Biochemist: The surface in question is a patch on a thioredoxin-dependent peroxiredoxin from Paenibacillaceae, where helices, strands and loops meet, and the binder covering it is a nanobody. Its structures and binding effects alike are computed, not measured, and may be mistaken. Both chains are numbered sequentially as shown, so the nanobody numbers follow no antibody scheme.
Target sequence: MARTKAKAKVGKPAPDFELPGSNGENVRLSDFRGRNVVLYFYPKDLTATCTQQSCDFRDANAEMLALNTVIIGISIDPVKTHLRFIEKHELPFLLLADTEHAVCELYGVWQLKKLYGREYMGIVRSTFLIDEGGKLVREWRKVLIKGHTEKVLEAVKELREGKKKAAVKKKPAARKKPAAKKKPSEG
Starting nanobody: QVQLVESGGGLVQPGGSLRLSCVDSRSRIVLSRLNWYRQAPGKERELVAALNFKGETDYADSVKGRFTISRDNAKNTVYLQMRDLKPEDTAVYYCNLRFSVSGSLNPWGQGTQVTVSS

This is the structural model for those sequences.
């Protein structure tokens, strides 16, 4: 079969999807329009490397939220396993269950892997930054977790700084404040 | 450890306003269903207002049009703006986050007293 081409491309709308979430609801990527999304794919709940990555993101979560950014994790584990992972490590963000690996394929992260000479299909650790309008603006594929959260946070800061520069260029016309400063303005 | 801290309760005259706050030290409000409950002496705890992560709200009939639930994601804070308060609104108000389908992961605040008296 011809390789299904990943539809996630930087500069284009991130492919939408719907998956069961750790919150007991079906969650769409499009539910998060108006917020940046750090979407990370990780191989398996409760393993050493995936735990460290998720804890790193946990520890950055408050700063991400202050930058209008939510973190969403995806693996092929079922929701029940996600709940144990969240509880054990106090993860403050949603984990989504892609048990049929369809969203992993959509993002091009379901690939042939080798471990000790054995081959198997699995998630290649990857992170995607999606802006407030749903455009994929940055990706990291084949992630090594040391320093990774800091790189993602820096990218989020750059994205917000670029938005601030664009807003300044649009001329701040909303300010209508005469010298009196006593307008019963908008609330 | 999960911590929710409620504030903003107090004594107010009928027709007055109060704004309750609930701060989540674990930064989970943006992805949670946010609930305010209240319990008057001798009565069962009742849901007053809810806000899901998609922005949809639900209110008890007794408070519709007078109470507004909201959140500030940057401050990890849930609000309940209460207007046109009535003596029957007197209760302890509790904040609750429904973060997980597992109830043990869904924290509650300790409550804040609202007293509406003439």
């Amino acid at each position: 079969m011809a390789r299904t081409k990943a539809k996630a491309k930087v500069g284009k709308p991130a492919p939408d999807f719907e998956l069961p979430g750790s919150n007991g609801e079906n969650v769409r990527l499009s539910d998060f329009r108006g917020r940046n999304v750090v979407l990370y794919f990780y191989p398996k709940d409760l393993t050493a490397t995936c735990t460290q990555q998720s804890c790193d993101f946990r520890d950055a979560n408050a700063e991400m939220l202050a930058l209008n950014t939510v973190i969403i994790g995806i693996s092929i584990d079922p929701v029940k396993t996600h709940l144990r992972f969240i509880e054990k490590h106090e993860l403050p963000f949603l984990l989504l269950a892609d048990t049929e690996h369809a969203v992993c394929e959509l993002y091009g992260v379901w690939q042939l892997k080798k471990l000790y000479g054995r081959e198997y299909m699995g998630i290649v650790r990857s992170t995607f930054l999606i802006d407030e309008g749903g455009k994929l603006v940055r990706e990291w594929r084949k992630v090594l977790i040391k320093g990774h959260t800091e790189k993602v946070l820096e990218a989020v800061k750059e994205l917000r700084e670029g938005k601030k520069k664009a807003a300044v260029k649009k001329k701040p016309a909303a300010r209508k404040k005469p010298a009196a400063k006593k307008k019963p303005s908008e609330g | 450890q999960v911590q929710l801290v409620e504030s903003g309760g107090g004594l107010v005259q009928p027709g007055g306003s109060l704004r309750l706050s609930c701060v989540d030290s674990r930064s989970r409000i943006v992805l949670s269903r946010l609930n305010w409950y209240r319990q008057a002496p001798g009565k069962e705890r009742e849901l007053v207002a809810a806000l899901n992560f998609k922005g949809e709200t639900d209110y008890a009939d007794s408070v519709k049009g007078r109470f507004t639930i909201s959140r500030d994601n940057a401050k990890n804070t849930v609000y309940l703006q209460m207007r046109d308060l009535k003596p029957e609104d007197t209760a302890v108000y509790y904040c609750n986050l429904r973060f997980s389908v597992s109830g043990s992961l869904n924290p509650w605040g300790q409550g804040t007293q609202v007293t509406v008296s003439s």
What does the nanobody touch?

Structural biologist: Its first loop, CDR1, reaches target Asn61, Leu65, Val70 and the Glu90 to Leu94 loop. CDR2 covers target Glu25, Val27, Asp31 and Phe32. CDR3 lies along Ser22 to Gly24, Leu83, Glu87 and Phe93. The patch is mostly greasy, with charges at its rim: Glu25, Asp31, Glu87 and Glu90 are acidic, Arg28 and Arg35 basic. Each variant is compared with the template, the best design so far, and replaces it only if predicted to bind better.

Biochemist: Start in CDR3, with Ser100→Tyr. What does the serine do?

Structural biologist: Very little: it only grazes target Ser22, Asn23 and Leu83. The variant ranks level with the template, which stays. Tyr100 does rest against target Ile86, but that extra contact brings no predicted gain, perhaps because it lies at the edge of the interface.

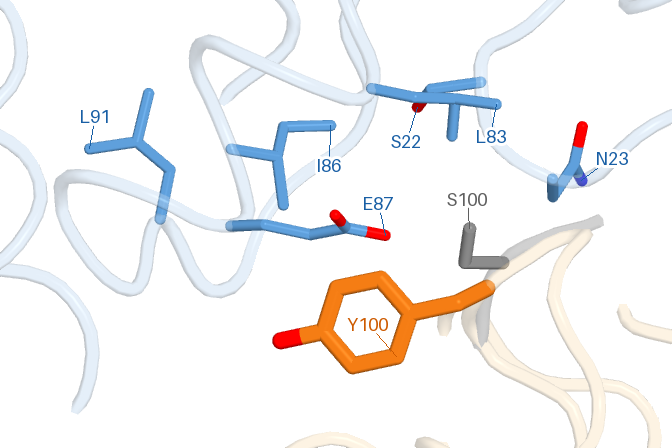
Ser100→Tyr, with the old side chain in gray, the new one in orange and target residues including Leu83 and Ile86 in blue. In every panel, a dashed line is a polar contact in that particular model; the text follows the consensus of the predictions, so the two can differ.

Biochemist: In CDR2, take Phe53→Trp.

Structural biologist: Phe53 packs against target Val27, Asp31 and Phe32. With tryptophan, the variant is predicted to bind better, and Trp53 enters the template. It keeps all three contacts and adds a hydrogen bond to target Glu25. That bond may contribute, though the contacts alone don't show how much.

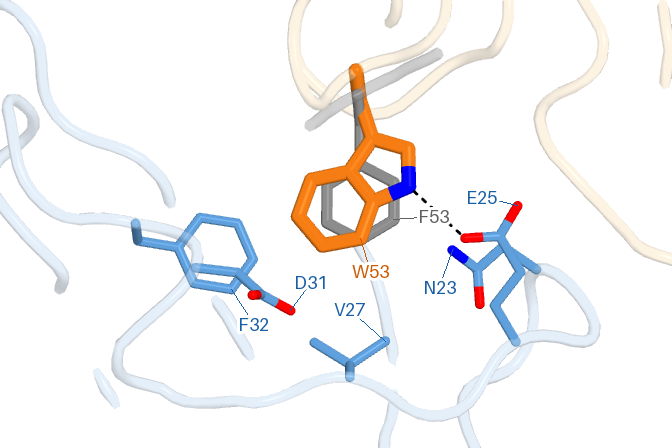
Phe53→Trp beside target Glu25, Val27, Asp31 and Phe32.

Biochemist: Now two neighbors in CDR3, Ser104→Asn/Leu105→Tyr.

Structural biologist: Ser104 just grazes target Glu87, while Leu105 packs on it. The double change is computed to be unfavorable, so the template stands. Neither new side chain holds a steady contact, and in CDR1, Val30 loses target Arg35 and Leu31 loses Val70. Losing the Leu105 packing probably hurts, but the two changes can't be separated.

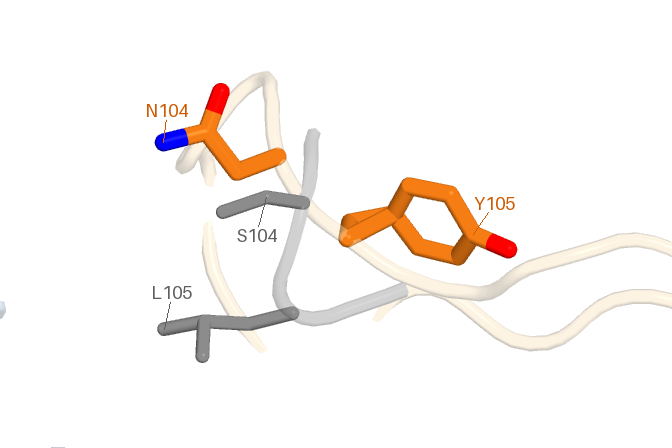
Ser104→Asn/Leu105→Tyr, with the old binder laid onto the new pose and no target residue close enough to be drawn.

Biochemist: Next is Trp53→Tyr/Val101→Phe, which spans CDR2 and CDR3.

Structural biologist: Trp53 has the contacts just described. Val101 pairs backbone to backbone with target Ser22 and packs on Gly24 and Leu83. Predicted affinity decreases sharply, and the template is kept. Tyr53 still covers the same patch and hydrogen-bonds to target Asp31, and binder Asn52 gains Glu25. But Phe101 merely brushes Leu83, the whole pose shifts, and CDR1 loses contacts with Asn61, Arg35 and Leu65. Phenylalanine may be too bulky at 101, though the pair leaves that unproven.

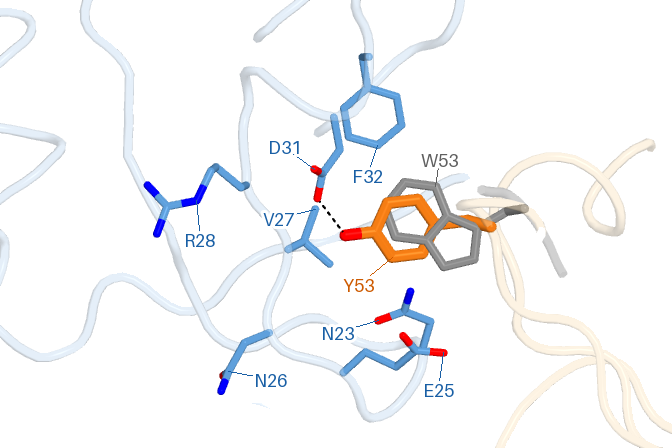
The Trp53→Tyr part of the double change, near target Glu25, Val27, Asp31 and Phe32.

Biochemist: Over to CDR1, with Arg26→Leu/Val30→Ala.

Structural biologist: Arg26 forms a salt bridge with target Glu90, and Val30 packs on Arg35, Leu65 and Val70. This variant ranks far higher and becomes the template. Leu26 only grazes Asn61 and Pro92, while Ala30 makes a backbone hydrogen bond to Arg35. Since position 26 gives up a charge pair, the smaller residue at 30 is the likelier source of the gain, but that is an inference from a joint change.

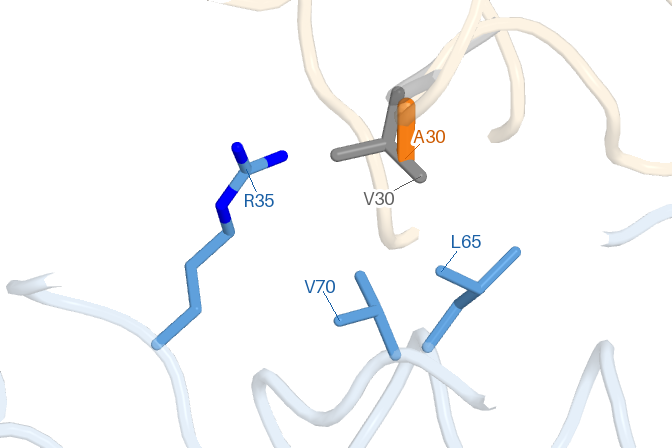
The Val30→Ala part of the double change, with target Arg35, Leu65 and Val70.

Biochemist: What about Val101→Pro, by itself?

Structural biologist: Val101 still has its backbone pairing with Ser22 and its packing on Gly24 and Leu83. Predicted affinity hardly moves, so valine remains. Pro101 loses the backbone bond but packs on Asn23 as well as Gly24 and Leu83. The retained packing may offset the loss.

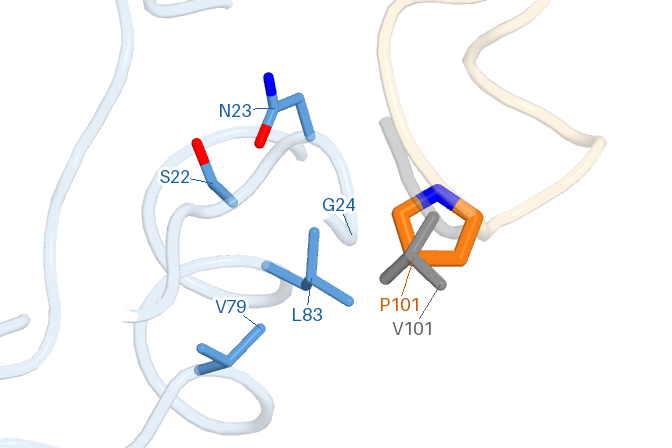
Val101→Pro, with target Ser22, Asn23, Gly24 and Leu83 nearby.

Biochemist: And Lys54→Tyr, in CDR2?

Structural biologist: Lys54 lies against target Asp31. The variant is predicted to bind worse, and lysine stays. Tyr54 leaves Asp31 and only grazes Glu25. The likely reason is charge: lysine's positive charge suits an acidic neighbor, and tyrosine has none to offer.

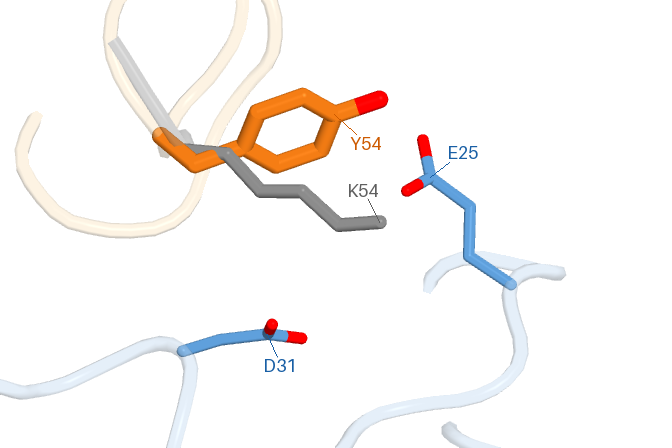
Lys54→Tyr, with target Glu25 and Asp31.

Biochemist: Trp53→Phe puts the original residue back in the current template.

Structural biologist: Here Trp53 bonds to Glu25, packs on Val27, Asp31 and Phe32, and has a backbone hydrogen bond to Arg35. The two residues come out about even, and tryptophan is retained. Phe53 keeps everything except the Glu25 bond. So in this context that bond adds little by prediction, and the shared aromatic packing may matter more.

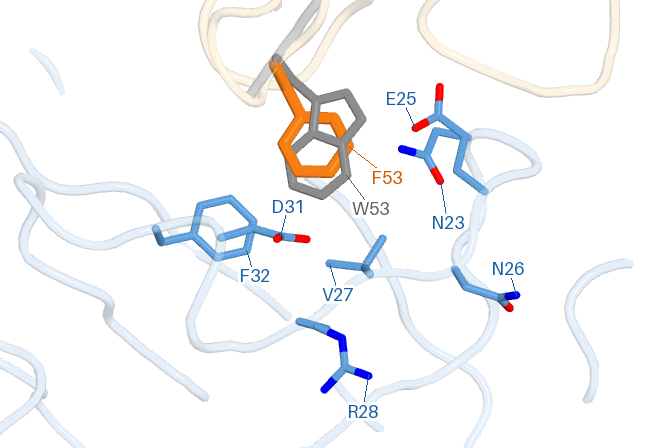
Trp53→Phe over target Glu25, Val27, Asp31 and Phe32.

Biochemist: Back to CDR3 for Phe99→Tyr/Leu105→Ile.

Structural biologist: Phe99 packs on target Pro92 and Phe93, and Leu105 on Glu87. Together the changes are computed to be unfavorable, and the template is unchanged. Tyr99 gives up both of its partners for Ile86, whereas Ile105 still packs on Glu87. The lost greasy contacts at 99 are the more visible difference, but neither change is tested alone.

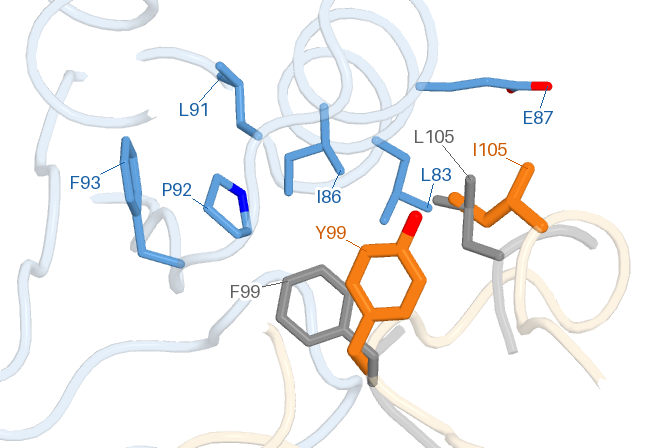
Phe99→Tyr/Leu105→Ile, with target Ile86, Glu87, Pro92 and Phe93.

Biochemist: In CDR1, consider Leu31→Val.

Structural biologist: Leu31 has a wide set of greasy partners: target Phe32, Val70, Ile72, Phe93 and Leu94. The shorter valine ranks higher and joins the template. It keeps only Leu94, while binder Phe99 gains packing on Ile86. Counting contacts would not foretell this result; a smaller side chain may simply sit here with less crowding.

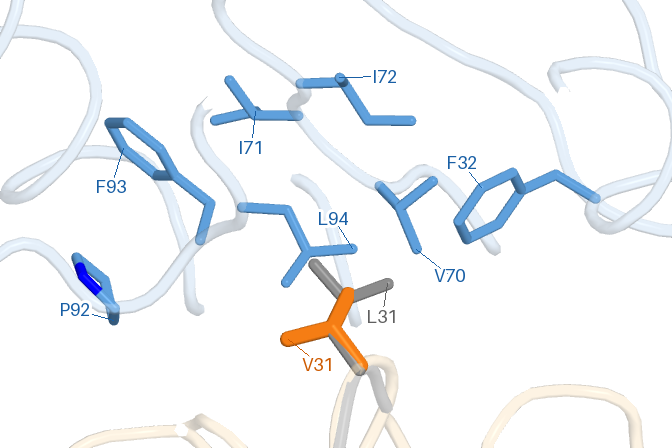
Leu31→Val, with target Phe32, Val70, Phe93 and Leu94.

Biochemist: Then Ala30→Tyr/Trp53→Asn.

Structural biologist: Ala30 makes its backbone bond to Arg35, and Trp53 holds the Glu25, Val27, Asp31 and Phe32 patch. Predicted affinity falls by a large margin, so both template residues stay. The model can't place this variant reliably, which leaves no new contacts to interpret. Asparagine lacks the aromatic surface of tryptophan, and tyrosine is far larger than alanine; either could be to blame.

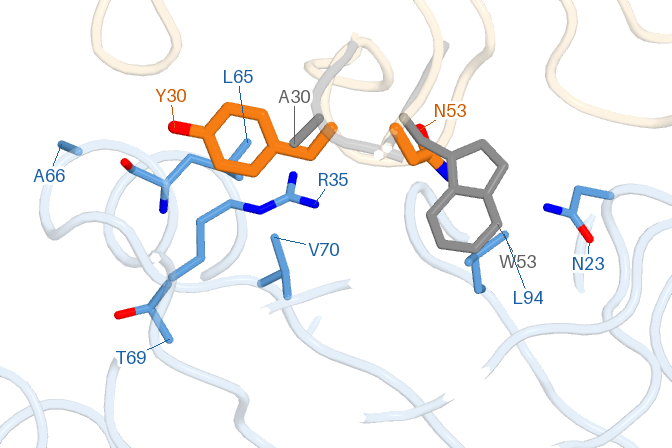
Ala30→Tyr/Trp53→Asn, laid onto the earlier design's pose near target Arg35, Leu65 and Val70.

Biochemist: Now Leu26→Arg/Ile29→Val, which returns the original arginine.

Structural biologist: Leu26 only grazes Asn61 and Pro92, and Ile29 has no steady target contact. The pair is computed to be favorable, and both changes carry forward. Arg26 regains its salt bridge with Glu90, Val29 still touches nothing steadily, and framework residue Ala74 loses its packing on target Ala66. Opposite charges at 26 and Glu90 are the probable reason, although Val29 could also contribute.

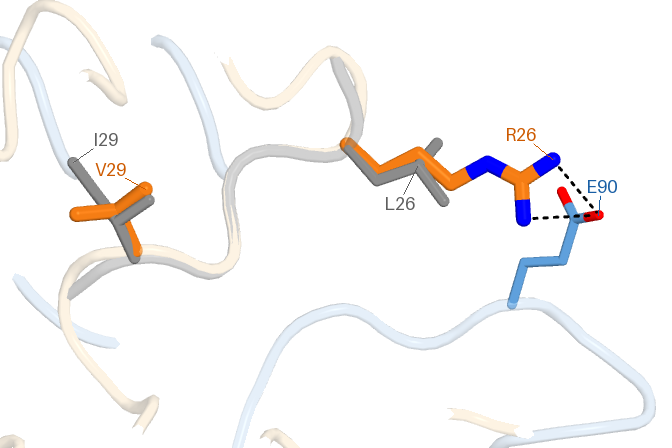
Leu26→Arg/Ile29→Val, with target Glu90.

Biochemist: Does Val101→Pro behave differently in this new template?

Structural biologist: Val101 has the same contacts as before: Ser22 through the backbone, plus Gly24 and Leu83. Again there is no real predicted difference, and valine stays. Pro101 once more swaps the backbone bond for packing on Asn23, and this time binder Ser104 gains a hydrogen bond to Glu87. As before, the packing that remains may make up for the lost bond.

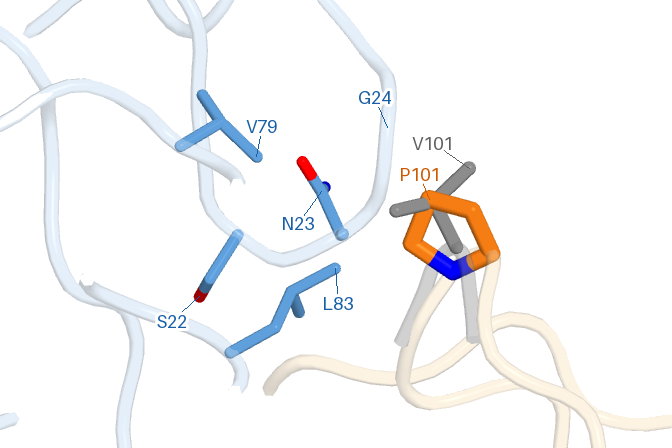
Val101→Pro in the newer template, with target Ser22, Asn23, Gly24 and Leu83.

Biochemist: How about Arg98→Lys?

Structural biologist: Arg98 is at the margin, only grazing target Asn23. The swap is predicted to be neutral, so arginine remains. Lys98 grazes Asn23 in the same way and carries the same positive charge, so little has changed.

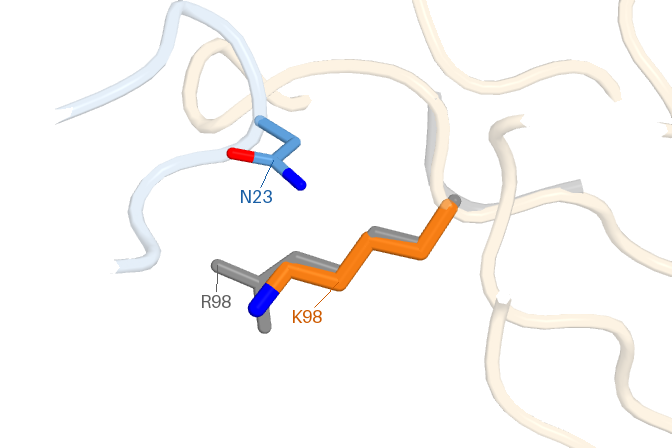
Arg98→Lys, with target Asn23.

Biochemist: And Gly103→Arg, also in CDR3?

Structural biologist: Gly103 has no steady contact with the target. Binding is computed to be much the same, and glycine stays. Arg103 finds no steady partner either, which fits the lack of effect.

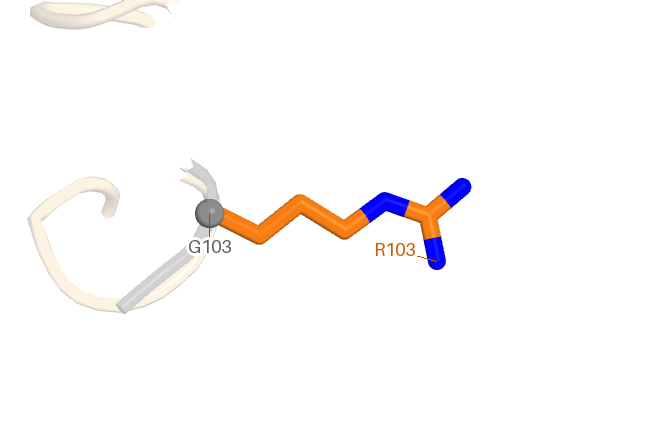
Gly103→Arg, with no target residue close enough to be drawn.

Biochemist: Val31→Leu/Trp53→Phe reverses two earlier changes at once.

Structural biologist: Val31 packs on Leu94 alone, and Trp53 has its full set of contacts, including Glu25 and Arg35. The double reversal ranks lower, and the template holds. Leu31 recovers Phe32, Val70, Ile72 and Phe93, while Phe53 loses only the Glu25 bond. Since Trp53→Phe alone is neutral in an earlier template, the longer leucine is the likelier cause, perhaps through crowding.

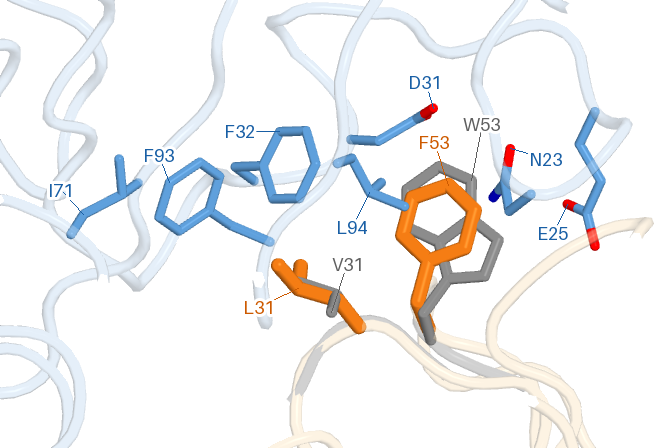
Val31→Leu/Trp53→Phe, with target Glu25, Asp31, Phe32, Phe93 and Leu94.

Biochemist: Next, two phenylalanines in CDR1: Ser27→Phe/Ala30→Phe.

Structural biologist: Ser27 makes a backbone hydrogen bond to target Asn61, and Ala30 one to Arg35. The variant is predicted to bind far worse, so the template is unchanged. Phe27 packs on Ala62 and Phe30 on Phe32, Arg35 and Val70, but both backbone bonds go, as does the one from Trp53 to Arg35. Two bulky rings may push the loop out of place, and their shares can't be divided.

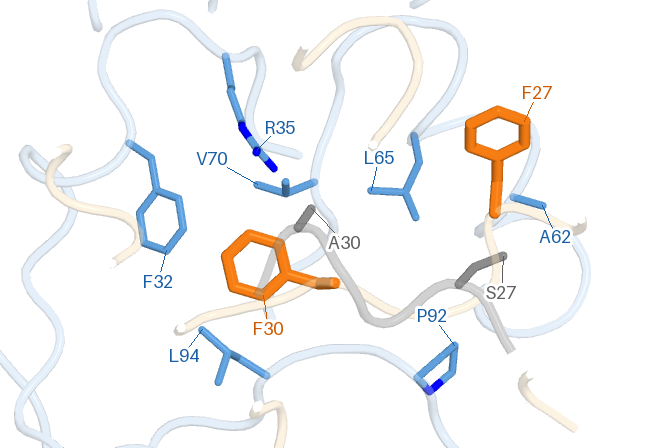
Ser27→Phe/Ala30→Phe, with target Arg35, Ala62, Leu65 and Val70.

Biochemist: Ala30→Gln changes position 30 alone.

Structural biologist: Ala30 has just its backbone bond to Arg35. Predicted affinity drops steeply, and alanine stays. Gln30 keeps that bond and even packs on Leu65 and Val70, so the contacts don't account for the loss. Its greater size is a plausible reason.

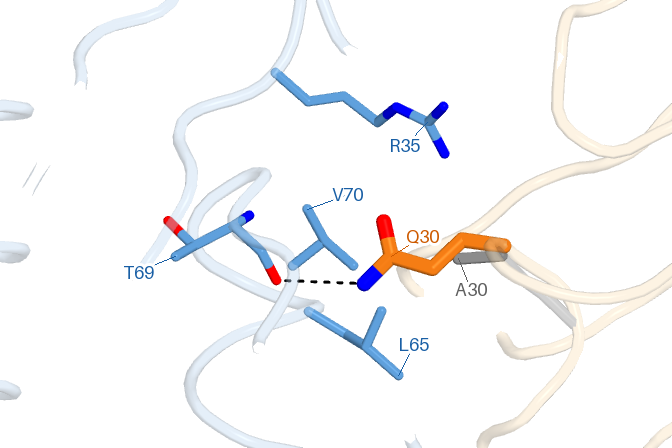
Ala30→Gln, with target Arg35, Leu65 and Val70.

Biochemist: So which design stands at the end?

Structural biologist: The template carrying Ile29→Val, Val30→Ala, Leu31→Val and Phe53→Trp, with the original Arg26. It is predicted to bind far better than the starting nanobody.
Final nanobody: QVQLVESGGGLVQPGGSLRLSCVDSRSRVAVSRLNWYRQAPGKERELVAALNWKGETDYADSVKGRFTISRDNAKNTVYLQMRDLKPEDTAVYYCNLRFSVSGSLNPWGQGTQVTVSS

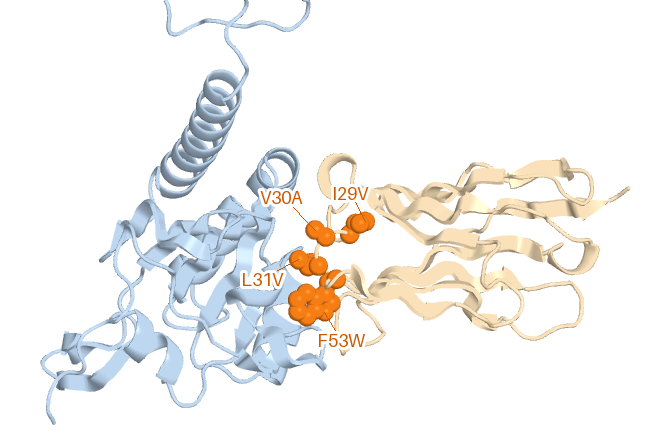
The whole final complex, with the target in pale blue, the binder in pale orange and the side chains that differ from the start as orange spheres.

Biochemist: What does this target want from a binder?

Structural biologist: The predictions favor small side chains in the middle of CDR1. At 30, alanine is preferred: glutamine alone is strongly unfavorable, and tyrosine and phenylalanine fail in joint changes. At 31, valine is favored over leucine, despite touching less. At 26, arginine facing Glu90 looks useful, though it is only tested in pairs.

In CDR2, position 53 calls for a large aromatic over Val27, Asp31 and Phe32. Tryptophan is a sound choice, but its edge over phenylalanine depends on the template. Position 54 favors lysine beside Asp31.

In CDR3, keep Phe99 against Pro92 and Phe93, and Leu105 against Glu87, with the caution that their replacements are only tested in pairs. Position 101 accepts valine or proline, while phenylalanine there is suspect. Positions 98, 100 and 103 tolerate the changes tried and offer little.

Above all, avoid bulk at 30, and don't take added contacts as proof of better binding: Gln30 and Leu31 both touch more of the target and are still predicted to do worse.